User: The target is a nuclear transport factor 2 family protein from Actinomycetota.

Target sequence: MTPQEIAEKHINAVSAGDPVLMAADYADDAILIRGSDTYFGKTEIYGYFKSVPERLGTAEVEFTNVEIKGNTIVFDWRISNSSANASGQDHLVIANGLIVKQEVFLKESDF

Starting nanobody, numbered sequentially: QVQLVESGGGLVQPGRSLRLSCAASGYLLGFLTVAWYRQAPGKQRELVASITSKGKTNYADSVKGRFTISRDNGKNTVYLQMNSLKPEDTAVYYCNVEGQDYWGQGTQVTVSS

Model: All structures and binding outcomes here are computer predictions, not measurements.

User: Does Q100→M leave the nanobody binding better or worse than the starting design?

Model: Worse, by prediction. Q100, in CDR3, hydrogen-bonds to the backbone of target T64, and the variant has no reliable placement. Methionine lacks glutamine's amide, so losing that bond may be the cost.

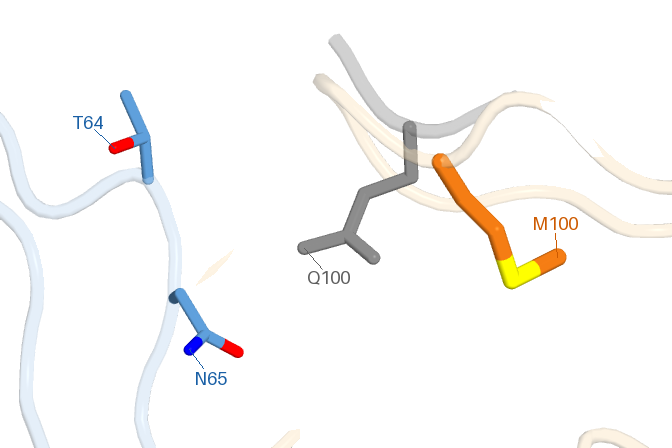
Q100→M laid onto the earlier pose near target T64 and N65, with the old side chain gray, the new one orange and target residues blue. In every panel, a dashed line is a polar contact in that particular model; the text follows the consensus of the predictions, so the two can differ.

User: Up, down or flat: binding after G26→F + L28→F + F31→I?

Model: Down, in the model. In CDR1, G26 and L28 form backbone hydrogen bonds with target I68 and V66, while F31 rests against target E8, I11 and N12. The variant finds no convincing fit. Two new rings could crowd the strand, but no single mutation can be blamed.

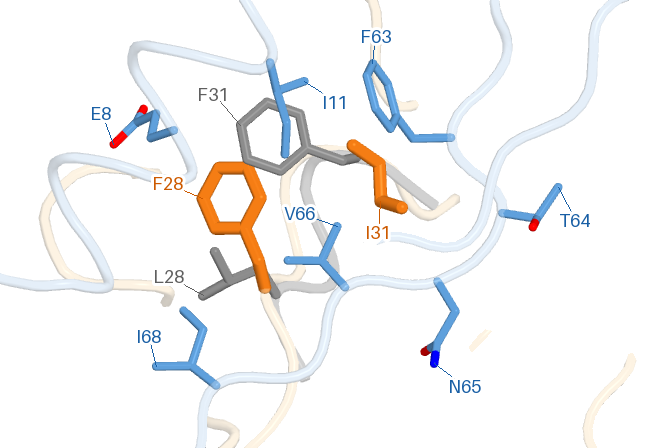
F31→I and L28→F beside target E8, I11, V66 and I68.

User: Would switching to G26→R improve on the working design?

Model: No, it is a predicted setback. The backbone bond to target I68 gives way to an uncertain arrangement. Glycine allows tight approaches and unusual backbone angles, which a long arginine may not accommodate.

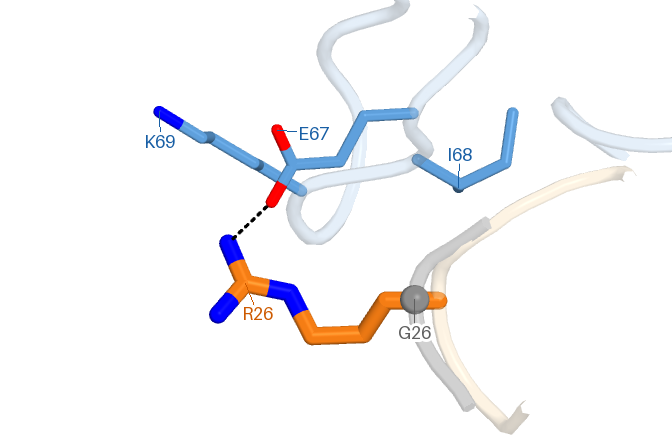
G26→R beside target E67, I68 and K69.

User: What would you anticipate from F31→M + L32→S + Q100→L?

Model: A decline in predicted binding, with no dependable pose. This removes the ring against the target helix, the leucine against target T64 and N65, and the amide bonded to T64. Any of those losses could matter.

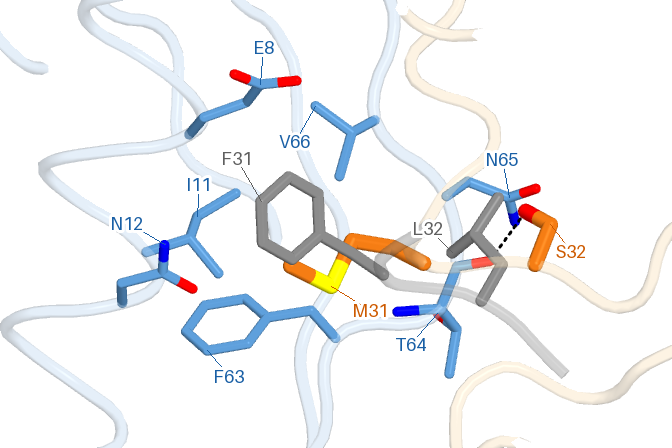
F31→M and L32→S near target I11, N12, T64 and N65.

User: Is binding better or worse with L28→I?

Model: Better, the model says, so this becomes the working design. Like leucine, I28 nestles against target Q4, V66 and I68 and keeps the backbone bond to V66. The contacts alone do not explain the gain, though β-branched residues like isoleucine generally favor an extended backbone suited to strand pairing.

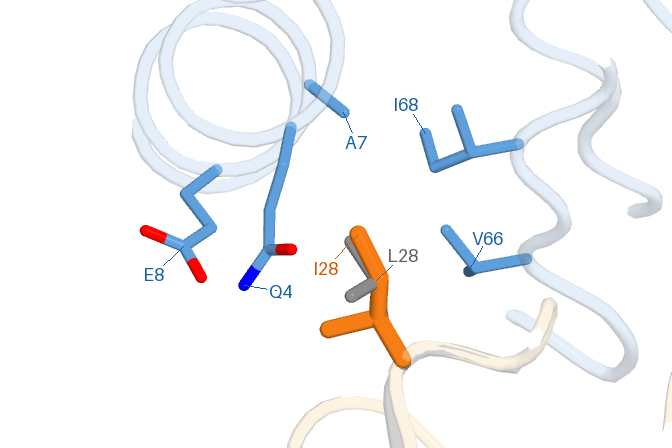
L28→I among target Q4, A7, E8, V66 and I68.

User: Up, down or flat after G26→W?

Model: Sharply down, as computed. Where glycine pairs with the backbone of target I68, the tryptophan variant cannot be placed with confidence. As with arginine, a large side chain seems unwelcome here.

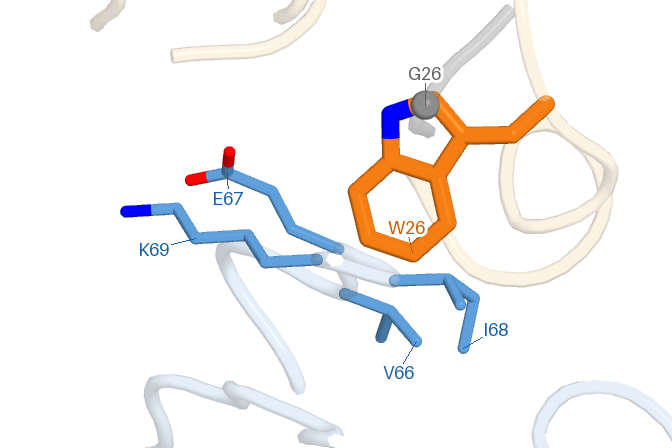
G26→W laid onto the earlier pose beside target V66, E67, I68 and K69.

User: Would adopting G30→K improve the design?

Model: Yes, a predicted improvement, and it joins I28 in the working design. G30 has no lasting contact, whereas lysine forms a salt bridge with E8 on the target helix. A like-charge encounter between nanobody E98 and target E62 also disappears. Either change could help.

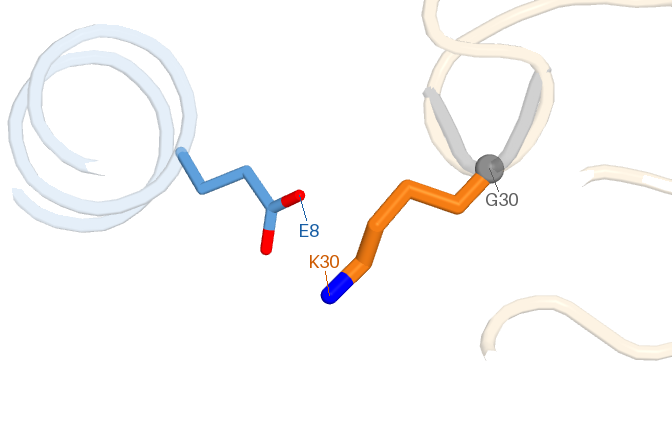
G30→K beside target E8.

User: What do you expect from G26→D + Y27→R + L32→N?

Model: A steep decline in modelled binding, with no settled pose. Beforehand, G26 bonds to target I68, Y27 grazes target N65 through E67, and L32 covers target T64 through V66. Aspartate near target E67 or the loss of leucine's nonpolar surface might hurt, but the effects cannot be separated.

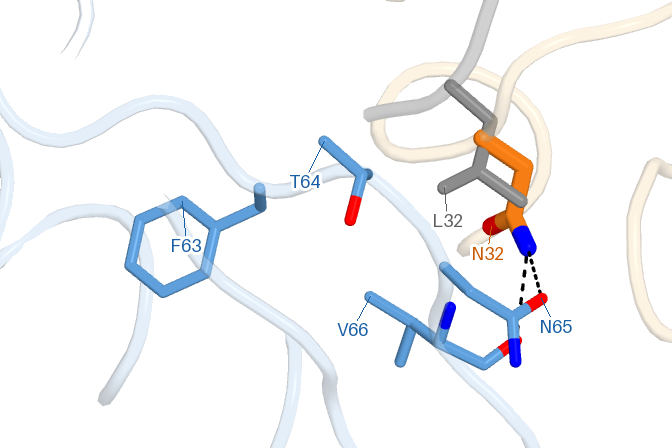
L32→N beside target F63, T64, N65 and V66.

User: Better or worse with Y27→Q + I28→L + V97→K?

Model: Much worse, by prediction, and the placement is unreliable. Nanobody Y27 and V97 only brush the target strand, while I28 sits snugly against target Q4, E8, V66 and I68. Returning to leucine undoes an earlier gain, though the other two mutations may contribute.

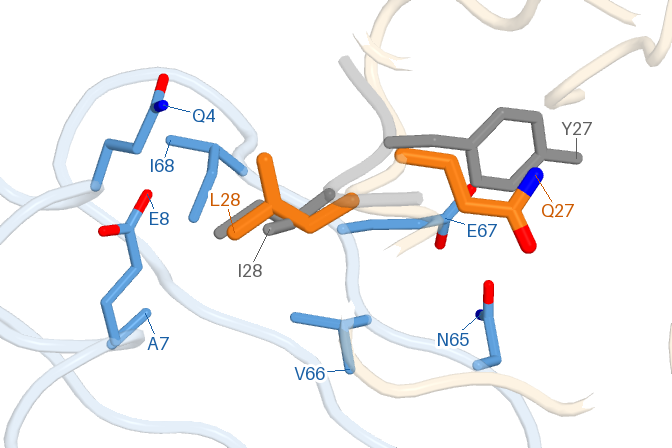
I28→L and Y27→Q near target Q4, E8 and N65 through I68.

User: Up, down or flat for L32→I?

Model: Far down, in the prediction. L32 lies against target T64, N65 and V66, and the isoleucine variant finds no trustworthy fit. Branching closer to the backbone may suit this version of the loop poorly, but the contacts give no firm explanation.

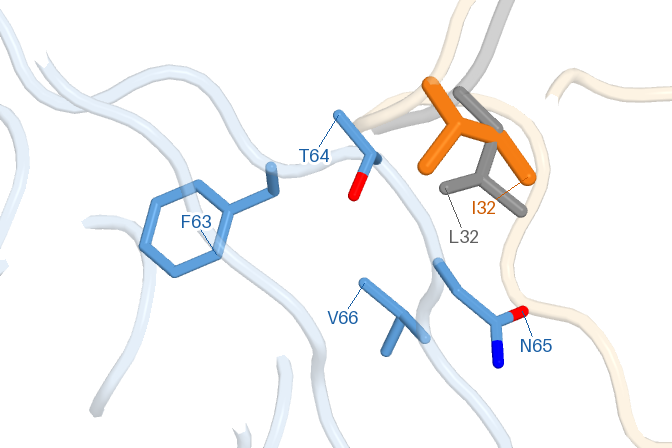
L32→I beside target F63, T64, N65 and V66.

User: Would Y27→P + F31→Y + L32→Y be an improvement?

Model: No, a large predicted setback, leaving the pose in doubt. Proline replaces a light contact with the target strand and constrains a loop that pairs through its backbone. The tyrosines add hydroxyls where F31 meets target I11 and V66 and L32 meets T64 through V66. Any of them might disturb the fit.

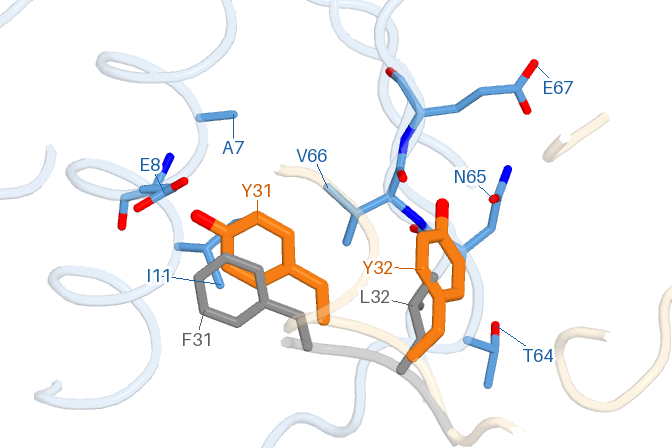
F31→Y and L32→Y laid onto the earlier pose near target E8, I11 and T64 through E67.

User: What would you anticipate from G26→N + L32→I + Y102→F?

Model: A large improvement in computed binding, and all three enter the working design. N26 keeps the backbone bond to target I68; asparagine tolerates many of glycine's unusual backbone angles, which may be why it fits. I32 contacts target T64 and N65 but no longer V66. F102, in CDR3, skims target N65 and E67, where tyrosine has no steady contact.

Nanobody Y27 now hydrogen-bonds to target N65 and lies more closely along the strand, while K30 loses its salt bridge and Q100 its contact with target N65. Since L32→I alone is strongly unfavorable, its effect evidently depends on its companions, and no one mutation earns the credit.

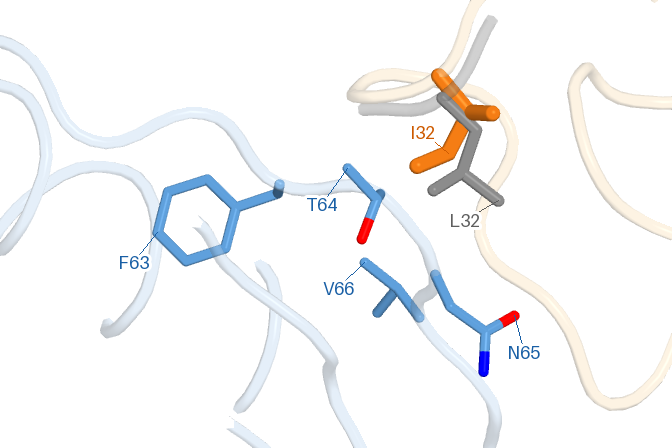
L32→I next to target F63, T64, N65 and V66.

User: Is Y27→L + K30→A + F31→L better or worse than the working design?

Model: Much worse, the model predicts. L27 cannot make tyrosine's hydrogen bond to target N65 and only grazes the strand. A30 gives up lysine's faint contacts with target E8 and N12, and L31 retains E8, I11 and V66 but loses N12. Nanobody I32 gains target F63, and nanobody E98 gains target T64 and a salt bridge to R78, apparently without compensating.

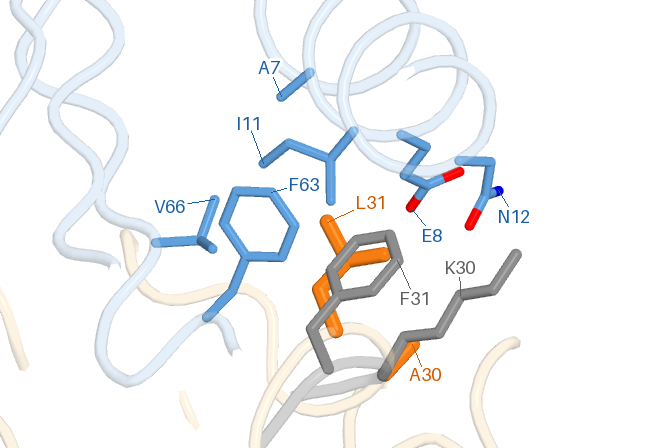
F31→L and K30→A near target E8, I11, N12 and V66.

User: Up, down or flat after N26→T + Y27→L + K30→H?

Model: Well down, as modelled, with no clear docking arrangement. Y27's bond to target N65 is again sacrificed, and β-branched threonine may resist the shape N26 takes against target I68. Histidine replaces a lysine that hardly reaches the helix. Their separate costs are unknown.

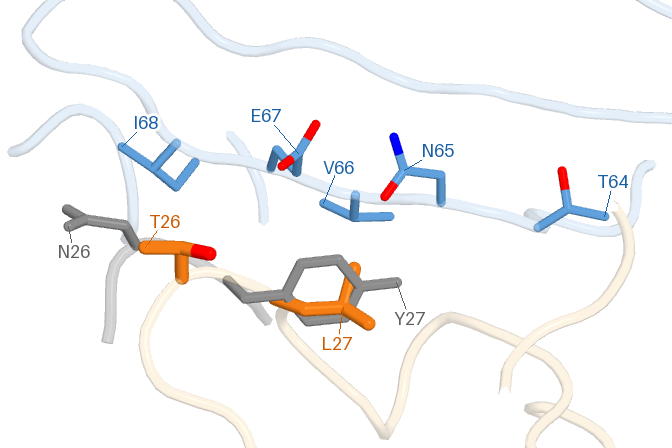
Y27→L and N26→T along target T64 through I68.

User: Would N26→D + K30→A + F31→V improve things?

Model: No, a major predicted setback, without a credible pose. Aspartate puts negative charge near target E67, alanine drops K30's light helix contacts, and valine is probably too short to span target I11, N12 and V66 as F31 does. These remain untested individually.

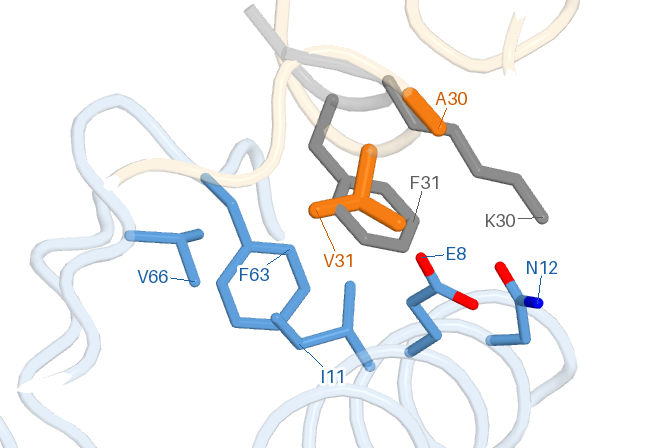
F31→V and K30→A near target E8, I11, N12 and V66.

User: What do you expect from F31→L alone?

Model: A large decline in predicted binding. F31 contacts target E8, I11, N12 and V66, while the leucine variant cannot be reliably positioned. Here the mutation is isolated, suggesting that hydrophobicity is not enough and the ring's size or flat shape matters.

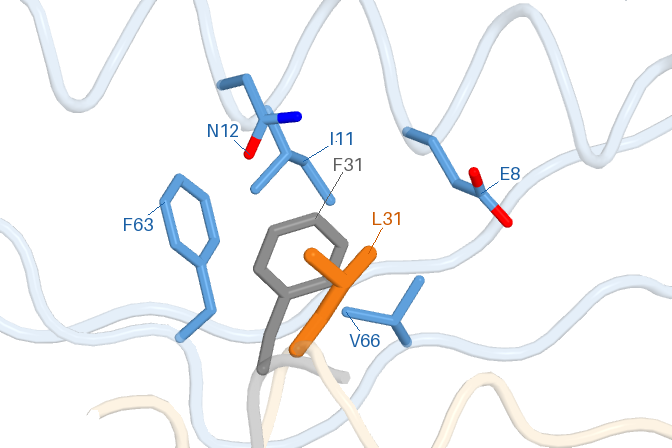
F31→L among target E8, I11, N12, F63 and V66.

User: Which design comes out best, and what does this target want?

Model: The best carries G26→N + L28→I + G30→K + L32→I + Y102→F. It is predicted to bind far better than the start, with moderate confidence in its interface.

Final sequence: QVQLVESGGGLVQPGRSLRLSCAASNYILKFITVAWYRQAPGKQRELVASITSKGKTNYADSVKGRFTISRDNGKNTVYLQMNSLKPEDTAVYYCNVEGQDFWGQGTQVTVSS

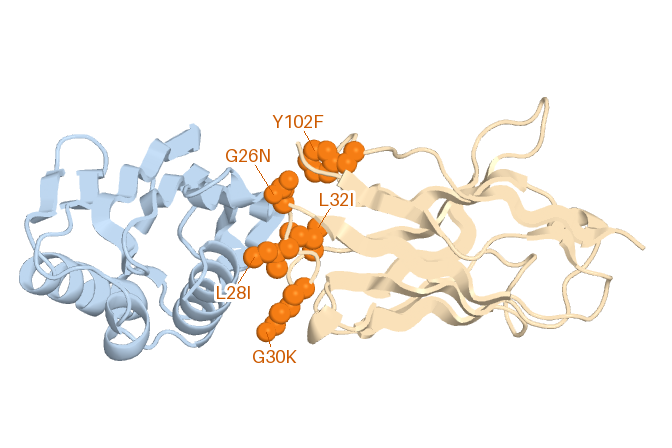
The final complex, with the target pale blue, the nanobody pale orange and side chains that differ from the start as orange spheres.

The predictions favor a CDR1 that pairs with the target strand, through backbone bonds from nanobody 26 to target I68 and from 28 to V66. They favor glycine at 26, or asparagine in the final combination, and isoleucine over leucine at 28. Phenylalanine at 31 spans the target's helix and strand, and tyrosine at 27 bonds to target N65. Position 32 suits an aliphatic side chain against target T64 and N65, with isoleucine favored only alongside N26 and F102.

Around that core, nanobody V2 touches target E67, and K54 in CDR2 forms a salt bridge with target E60. Lysine at 30 helps when introduced, although its salt bridge does not persist.

The predictions argue against bulky residues at 26, leucine at 31 and methionine in place of Q100. Replacing Y27 also fares badly, though it is only tried alongside other mutations.